Interviewer: The target is the divalent-cation tolerance protein CutA: MSYLVIFITVANKAEARKIARSLVAKRLVACVNIVPNIESIFTWKGKLEDSKEVLLIAKTKAMLFLEVEKEVKRLHSYECPEIIAFEIAKGNKDYLRWVERTTS

The starting binder is an antibody Fv: VH: QVQLVQSGAEVKKPGASVKVSCKASGYTFIKLPMHWVRQAPGQGLEWMGRIELFLGSTKYAPRLQDRVTMTRDTSTSTVYMELSSLRSEDTAVYYCARPDEGPFAYWGQGTTVTVSS VL: DVVMTQSPLSLPVTLGQPASISCKSSQSLLELAIPNDLNWFQQRPGQSPRRLIYEASTRASGVPDRFSGSGSGTDFTLKISRVEAEDVGVYYCMQSKKLPYTFGQGTRLEIK

Here is the predicted structure of the unmutated complex.
């Protein structure tokens, strides 16, 4: 059984809460941490840009990634949202069992 | 500060086309969509469609799908709405609007298009 | 398409008194665990629309607290606790759950 940590960047805290609540309620993820007030620095048209955003950190089974991505895209205000995943190499086994039982 | 500044009023004959511009400033242009909404004289509001600005994908209201085209120029942070085969019923004020925490947080000043023979 | 029906269409109100506007959708706007996508806009004479409420009950930035939204599913209400002269205009509800987005017919508020 593989488990993922999924990073999702959203425009603001209201959107972050909406996406997080939907993912948990639909059992697509076990938990979402909401990290407010992140600063995103990037280049747009050769110009350095800053924006304030919010980071979501979701934990789920690897097999649910595509369903998570679909639901995030449905609710997300961005056309091309950041949705990237990392495999959990090691974790508390009781916690990971809870992740499996809480998701469908 | 977010600003949406639209092109000026247009007078057109039936059968012509009109292209309205909406220039955006004060935010990161490509991350959020732009919508168009129109209002005929003495009437309510009608959603016309939206353009996503990163890849340029569009969705149009079914009633207008055959006649409306939305494009963007990312180099000038400008969105365009073109309506073809104009009819007298297309006489309206045309607004651009974009979301922020929910839809249509910011609106352009409106562009009056008059279609008369 | 989701049809949005407002009532009343004309609303004369005495200055300082409350006002209430109803908006009914032809389809449920309920979503699991998230707010309903129901929005309220004010349009003063000669001006662009201004957003008052989004997500059924969340007041937009800069909107006075005398404006409040409530409701869920198919039935929604905009309330103004005490009408002021600057509140004259047309009020629209709009659903943003399904494309195409659709507006109510508008409610014209006047001071009587």
């Amino acid at each position: 059984m593989s488990y993922l940590v999924i990073f999702i960047t959203v425009a603001n805290k209201a959107e972050a809460r909406k996406i997080a609540r939907s993912l948990v309620a639909k059992r697509l993820v076990a938990c979402v941490n909401i990290v407010p007030n992140i600063e995103s620095i990037f280049t747009w048209k050769g110009k350095l840009e800053d924006s304030k955003e919010v980071l979501l950190i979701a934990k789920t089974k690897a097999m649910l990634f595509l369903e998570v991505e679909k639901e995030v895209k449905r609710l997300h205000s961005y056309e091309c949202p950041e949705i990237i995943a990392f495999e959990i190499a090691k974790g508390n086994k009781d916690y990971l069992r809870w992740v499996e039982r809480t998701t469908s | 500060q977010v600003q949406l500044v639209q092109s000026g009023a247009e007078v057109k004959k039936p059968g012509a086309s009109v292209k309205v511009s909406c220039k955006a400033s004060g935010y990161t242009f490509i991350k959020l969509p732009m919508h168009w909404v129109r209002q005929a004289p003495g009437q309510g509001l009608e959603w016309m469609g939206r353009i996503e600005l990163f890849l340029g994908s569009t969705k149009y209201a079914p009633r207008l799908q055959d006649r409306v085209t939305m494009t963007r120029d990312t180099s000038t942070s400008t969105v365009y709405m073109e309506l073809s085969s104009l009819r007298s019923e297309d006489t309206a004020v045309y607004y651009c609007a974009r979301p922020d925490e929910g839809p249509f947080a910011y609106w352009g000043q409106g562009t009056t298009v008059t279609v008369s023979s | 398409d989701v049809v949005m029906t407002q009532s009343p269409l004309s609303l004369p109100v005495t200055l300082g008194q409350p006002a209430s506007i109803s908006c009914k959708s032809s389809q449920s706007l309920l979503e699991l665990a998230i707010p309903n996508d129901l929005n309220w806009f004010q349009q003063r004479p000669g001006q662009s629309p201004r957003r008052l409420i989004y997500e059924a009950s969340t007041r937009a930035s800069g909107v006075p607290d005398r404006f409040s939204g409530s409701g869920s599913g198919t039935d929604f209400t905009l309330k103004i606790s005490r009408v002021e002269a600057e509140d004259v205009g047309v009020y629209y509800c709009m659903q943003s759950k399904k494309l195409p987005y659709t507006f109510g017919q508008g409610t014209r508020l006047e001071i009587k």

How does it sit?

Designer: Every structure and binding outcome here is a prediction, with no measurements behind it. I label binder residues HC or LC, for heavy or light chain, numbered sequentially along each; unlabelled residues are CutA's.

In CDR-H1, HC Ile30 rests against Trp44, while HC Lys31 lies along Phe42 and Tyr78 and forms a salt bridge with Glu53. CDR-H2 gathers around Glu79, close to which sits the likewise negative HC Glu52. In CDR-H3, HC Glu101 meets Asn12 and Ala14. CDR-L1 covers a helical patch, with LC Ile34 against Lys18, Ser22 and Leu75.

Interviewer: Tighter or looser binding after HC E52Y and HC L55F?

Designer: Much tighter, by prediction, and this becomes the working design. HC Tyr52 removes the negative charge beside Glu79, lies against Tyr78 and Glu79, and hydrogen-bonds to the Ser77 backbone. HC Phe55 keeps the leucine's backbone bond to Glu79 and also reaches Cys80. Less repulsion and a fuller fit probably outweigh the lost salt bridge between LC Glu55 and Lys18.

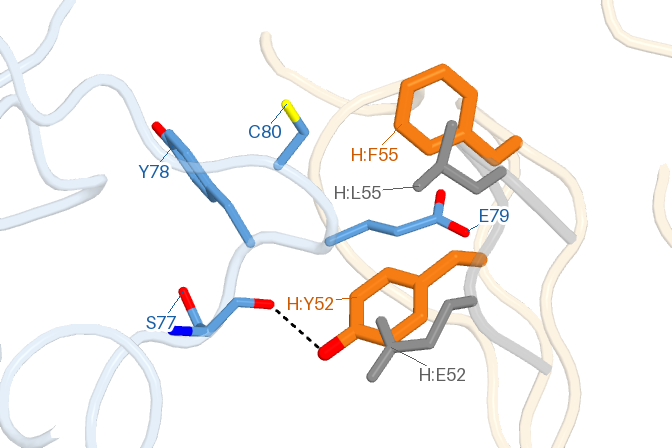
HC E52Y and HC L55F beside Ser77, Tyr78, Glu79 and Cys80, with old side chains gray, new ones orange and target residues blue. Each close-up shows one of several predicted models, with close polar atoms joined by dashes; the discussion ignores those that don't recur across predictions.

Interviewer: What is the expected outcome of HC F29N with HC E101S?

Designer: Likely comparable to the working design, so neither is kept. HC Asn29 hydrogen-bonds to Tyr78, where phenylalanine has no lasting contact. However, the short HC Ser101 largely withdraws from Asn12 and Ala14, and HC Phe54 loses its backbone bond to Glu79. Gains and losses may cancel.

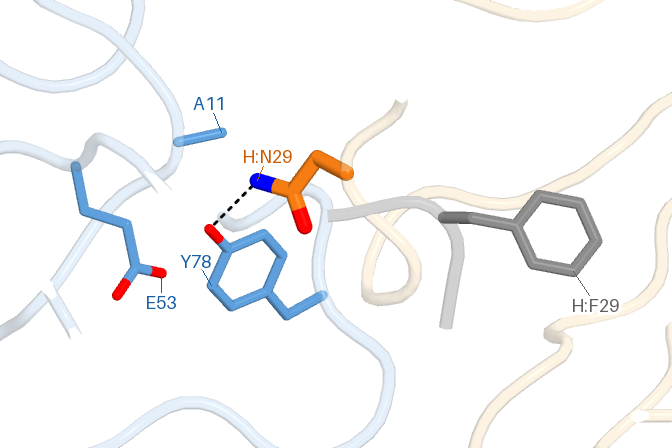
HC F29N with CutA's Ala11, Glu53 and Tyr78.

Interviewer: Can I order HC P33L with LC L32F without worrying about losing binding?

Designer: No, predicted binding drops. HC position 33 still only grazes Ser77, and LC Phe32 meets Ala25 as leucine does. Elsewhere, HC Tyr52 loses its bond to Ser77, and like charges approach: HC Arg72 near Lys45, LC Glu31 near Glu71. These shifts may cost more than a new salt bridge from LC Asp37 to Lys18 returns.

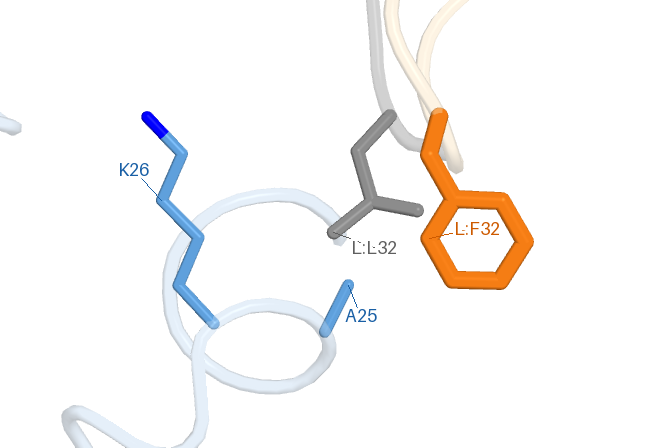
LC L32F with CutA's Ala25 and Lys26.

Interviewer: Characterise the effect of HC K31W with LC I34Y.

Designer: Strongly unfavourable: modelled binding suffers badly. No reliable placement emerges, so I can't describe new contacts. Tryptophan cannot replace the lysine's salt bridge to Glu53, and tyrosine may fit poorly where isoleucine meets the helices, but either swap could be responsible.

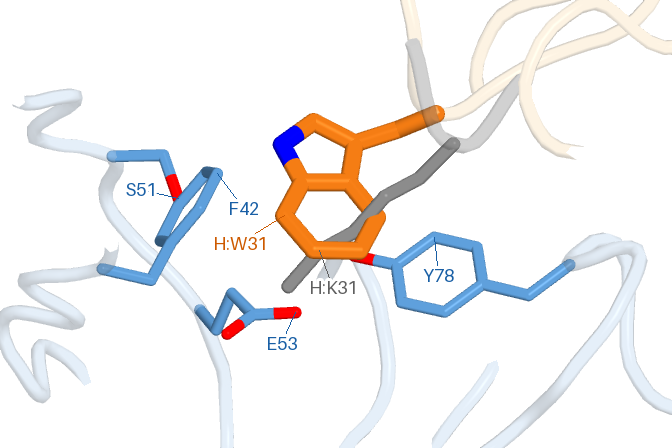
HC K31W with CutA's Phe42, Glu53 and Tyr78.

Interviewer: Any binding benefit from HC F55Y with LC I34L?

Designer: None, the pair is a predicted liability. HC Tyr55 reproduces the phenylalanine's contacts with Glu79 and Cys80. LC Leu34 keeps Lys18 but lets go of Ser22 and Leu75, while LC Glu31 gains a salt bridge to Lys26 and an unwelcome neighbour in Glu71. Poorer seating of CDR-L1 is a plausible cause.

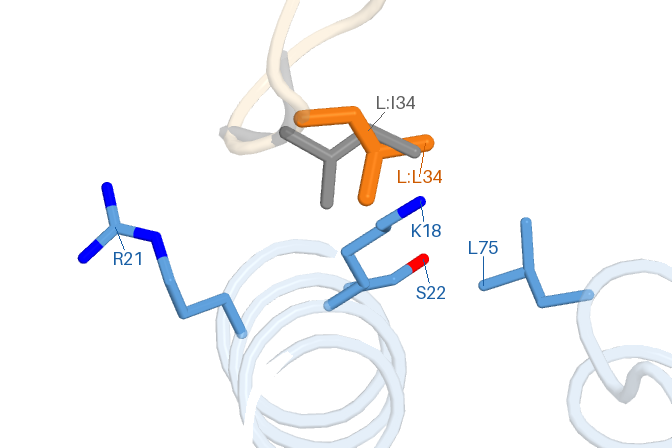
LC I34L with CutA's Lys18, Ser22 and Leu75.

Interviewer: Tighter or looser after HC Y52D and HC F55L?

Designer: Far looser, as computed. HC Asp52 gives up the tyrosine's Ser77 bond and Tyr78 contact, and puts an acid back beside Glu79. HC Leu55 retains only Cys80. The hydrogen bonds from HC positions 54, 55 and 57 to Glu79 disappear. New salt bridges, HC Arg50 to Glu79 and LC Glu55 to Lys18, apparently cannot replace that grip.

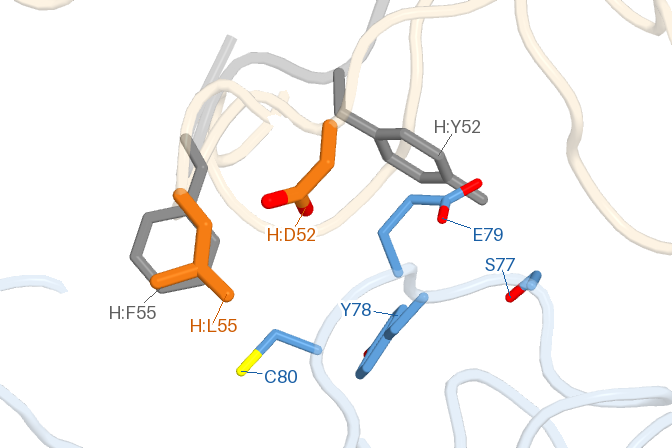
HC Y52D and HC F55L with CutA's Ser77 through Cys80.

Interviewer: How should HC F29N with HC F54I compare with the working design?

Designer: Binding is expected to improve, and both swaps join the working design. HC Asn29 again adds a hydrogen bond to Tyr78, which a phenylalanine side chain cannot offer. HC Ile54 keeps the Trp44 contact with less bulk. HC Ile30 now reaches Glu49 and HC Leu32 reaches Ala11, while HC Ser57 trades a hydrogen bond for close contact with Glu79. The loops may settle better together, though I can't credit either swap alone.

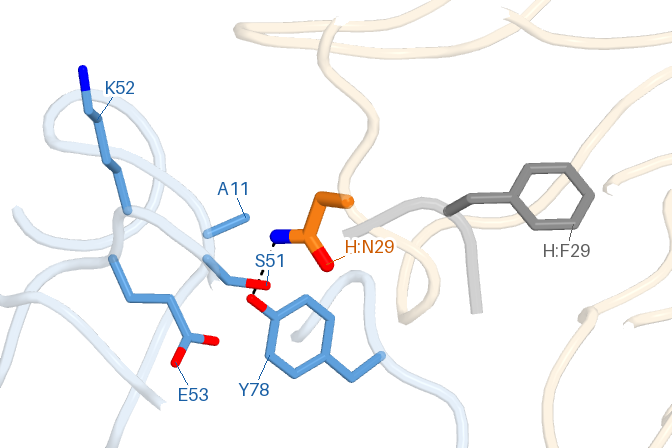
HC F29N with CutA's Ala11, Lys52, Glu53 and Tyr78.

Interviewer: Could I order HC N29F with HC I30V and keep the binding?

Designer: No, expect it to drop. Restoring phenylalanine removes the Tyr78 hydrogen bond. Valine, a carbon smaller than isoleucine, still meets Phe42 and Trp44 but misses Glu49. HC Leu32 leaves Ala11, and HC Asp100 loses its backbone bond to Asn12. A new backbone bond from HC Ile54 to Glu79 seems insufficient compensation.

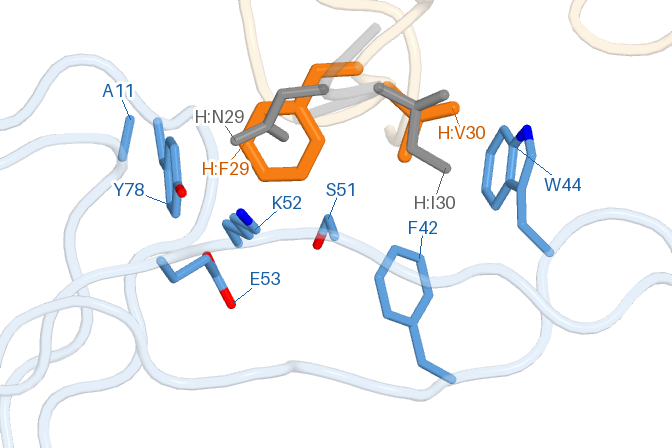
HC N29F and HC I30V with CutA's Phe42, Trp44 and Tyr78.

Interviewer: How would you characterise HC E101S with LC A33D?

Designer: Unfavourable: computed binding suffers. Serine gives up the glutamate's hydrogen bond to the Ala14 backbone and most contact with Asn12 and Ala14. LC Asp33 forms a salt bridge with Arg21 but loses the alanine's backbone bond to it, and meets Ala25 in place of LC Leu32. Charge pairs must compete with water, which may limit the return.

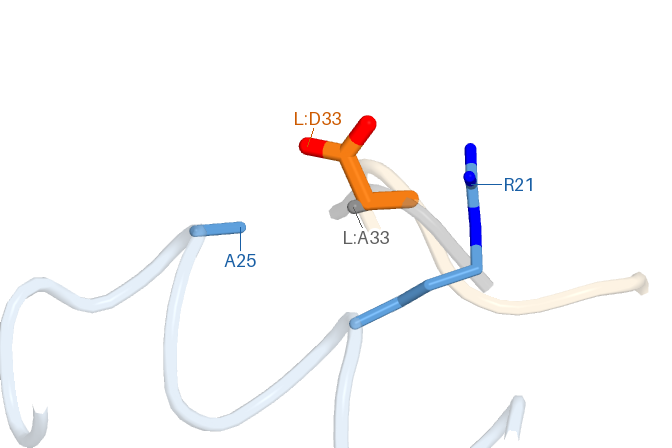
LC A33D with CutA's Arg21 and Ala25.

Interviewer: Any benefit from HC P33Y with HC D100S?

Designer: None, they are a large predicted liability. HC Ser100 preserves the backbone bond to Asn12. HC Tyr33, despite its size, only brushes Ser77 and Glu79. Meanwhile HC Tyr52 comes away from Ser77, and HC Leu32 from Ala11. The rigid proline may position its neighbours while making little contact itself.

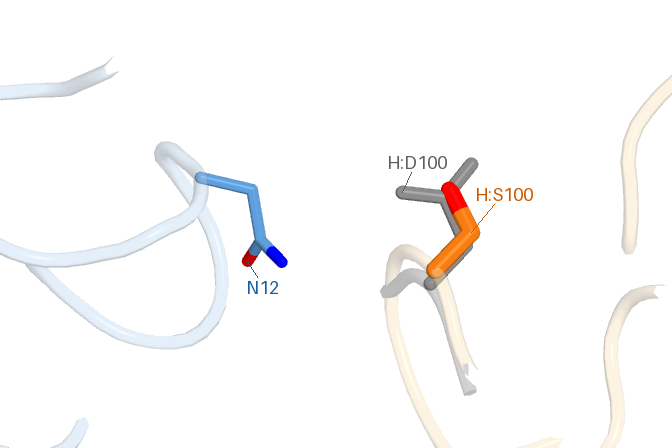
HC D100S with CutA's Asn12.

Interviewer: Tighter or looser with LC I34L and LC D37Y?

Designer: Much looser, in the prediction. Leucine keeps Lys18 and Ser22 and adds Leu75. LC Tyr37 skims Lys18, as aspartate does, and also Leu75, while HC Leu53 gains Trp44. These contacts don't explain the drop, though removing a negative charge near Lys18 might contribute.

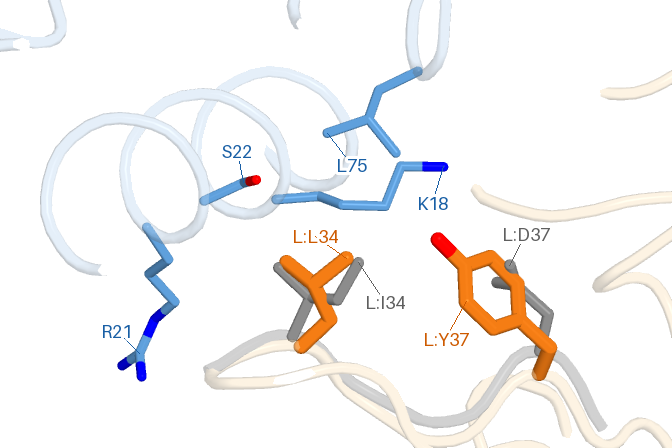
LC I34L and LC D37Y with CutA's Lys18, Ser22 and Leu75.

Interviewer: Give me the expected outcome of HC I30R with LC A33I.

Designer: Likely severely impaired relative to the working design. HC Arg30 gains a salt bridge to Glu49 and stays against Trp44, but loses Phe42. LC Ile33 keeps the Arg21 contacts and adds Ala25, and LC Ile34 gains Leu75. The aromatic patch may prefer a hydrophobic partner, or the extra bulk may strain CDR-L1.

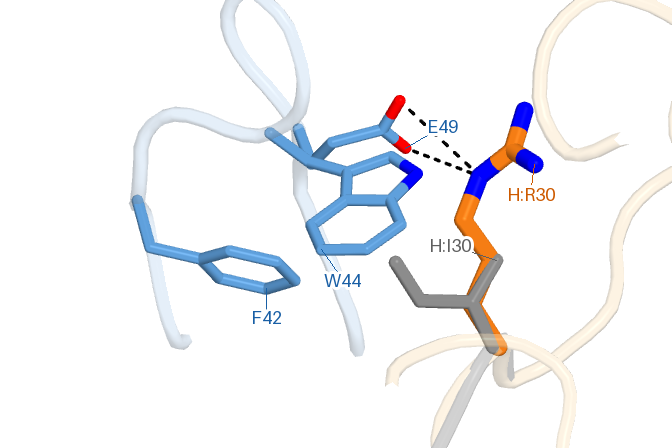
HC I30R with CutA's Phe42, Trp44 and Glu49.

Interviewer: Can I order HC E101Q with LC I34Y without sacrificing binding?

Designer: No, modelled binding falls. Glutamine stays against Asn12 and Ala14 but loses the bond to the Ala14 backbone, perhaps because a neutral amide accepts hydrogen bonds less strongly than a carboxylate. HC Asp100 loses its Asn12 bond too. LC Tyr34 adds Leu75 and LC Asp37 pairs with Lys18, but LC Glu31 parts from Arg74 and LC Leu32 from Ala25, suggesting a displaced loop.

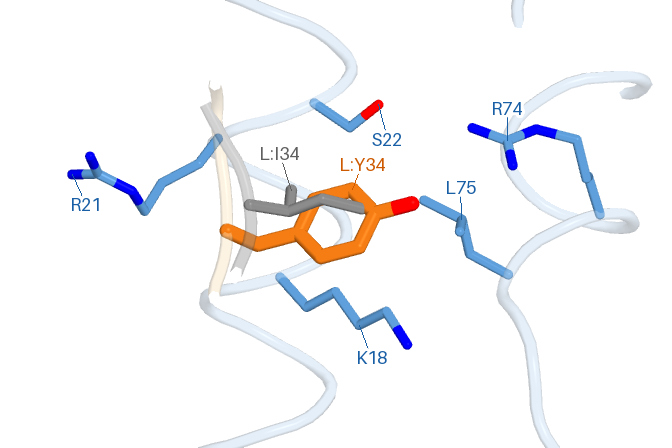
LC I34Y with CutA's Lys18, Ser22, Arg74 and Leu75.

Interviewer: Characterise HC I54F together with LC I34L.

Designer: Unfavourable for predicted binding. HC Phe54 meets Trp44 just as isoleucine does. LC Leu34 loses Ser22, although LC Glu31 pairs with Lys26 and LC Pro35 reaches Lys18. Leucine here has accompanied a decline whether it gains or loses contacts, so Ser22 alone is no explanation.

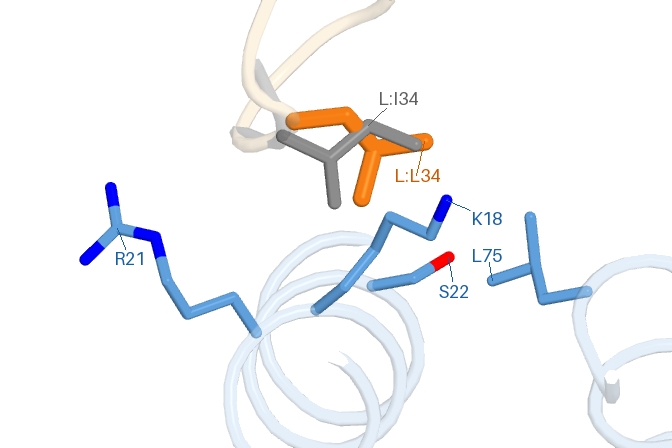
LC I34L with CutA's Lys18, Arg21 and Ser22.

Interviewer: Any binding benefit from HC P33T with HC Y52L?

Designer: None, the computed loss is large. The complex is too uncertain to read contacts from. Leucine lacks the tyrosine's hydroxyl for bonding to Ser77 and its ring for lying along Tyr78 and Glu79, and threonine lacks proline's rigidity. Either could matter.

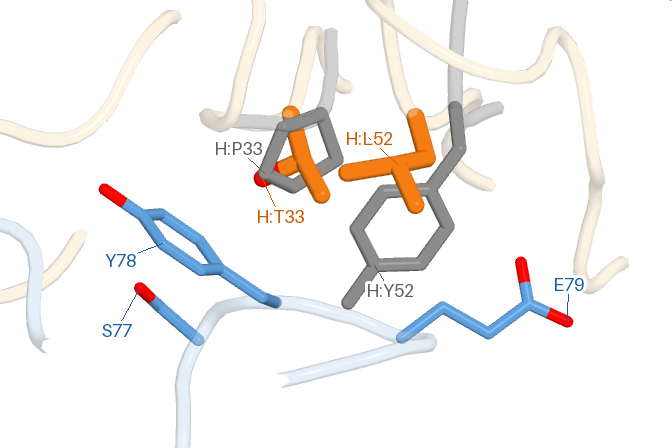
HC Y52L and HC P33T with CutA's Ser77, Tyr78 and Glu79.

Interviewer: Tighter or looser after HC N29T and HC K31E?

Designer: Far looser, as modelled. HC Thr29 loses the asparagine's hydrogen bond to Tyr78. HC Glu31 stays against Tyr78 but leaves Phe42 and faces Glu53 with a like charge, probably turning attraction into repulsion. The links from HC Ile30 to Glu49, HC Leu32 to Ala11 and HC Asp100 to Asn12 also go.

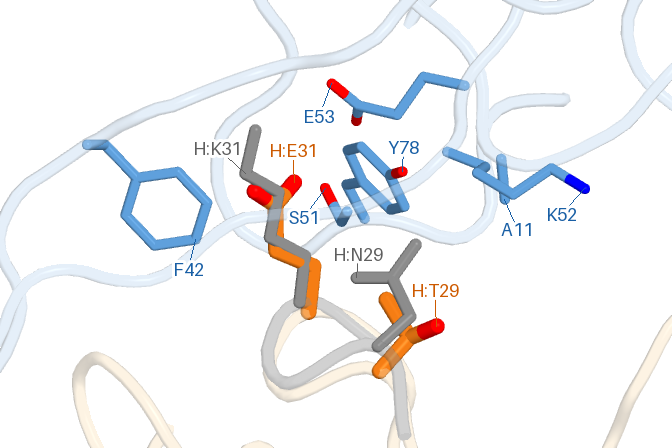
HC K31E and HC N29T with CutA's Phe42, Glu53 and Tyr78.

Interviewer: Which design comes out best overall?

Designer: The one carrying HC F29N, HC E52Y, HC F54I and HC L55F, with the light chain unchanged. Its interface is confidently modelled, and its predicted binding is far better than at the start: VH: QVQLVQSGAEVKKPGASVKVSCKASGYTNIKLPMHWVRQAPGQGLEWMGRIYLIFGSTKYAPRLQDRVTMTRDTSTSTVYMELSSLRSEDTAVYYCARPDEGPFAYWGQGTTVTVSS VL: DVVMTQSPLSLPVTLGQPASISCKSSQSLLELAIPNDLNWFQQRPGQSPRRLIYEASTRASGVPDRFSGSGSGTDFTLKISRVEAEDVGVYYCMQSKKLPYTFGQGTRLEIK

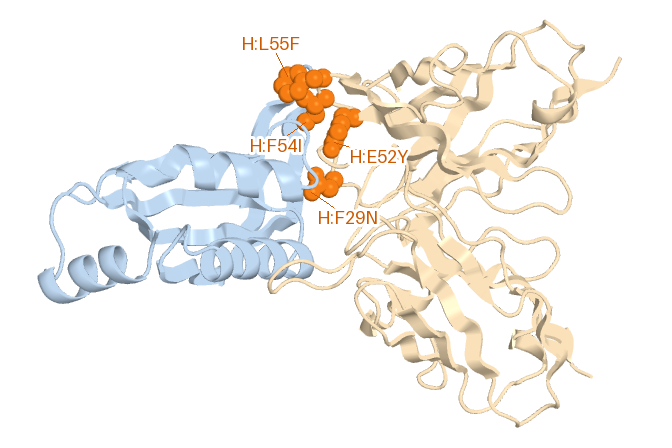
The whole final complex, with CutA pale blue, the binder pale orange and side chains that differ from the start as orange spheres.

Interviewer: So what does CutA want from a binder?

Designer: The swaps come in pairs, so individual preferences are inferences. Against Ser77 through Cys80, the predictions favour uncharged aromatics: a hydrogen-bonding HC Tyr52 and HC Phe55, with backbone bonds holding Glu79. They favour branched hydrophobic side chains, HC Ile30 and HC Ile54, against Trp44, a small polar HC Asn29 for Tyr78, and a positive HC Lys31 opposite Glu53. Acidic HC Glu101 suits the Ala14 backbone, while LC Glu31, small LC Ala33 and branched LC Ile34 suit the helical patch.

They argue against acids facing Glu53 or Glu79, replacing HC Pro33, adding bulk to CDR-L1, and giving up a close fit or backbone hydrogen bonds for a new salt bridge.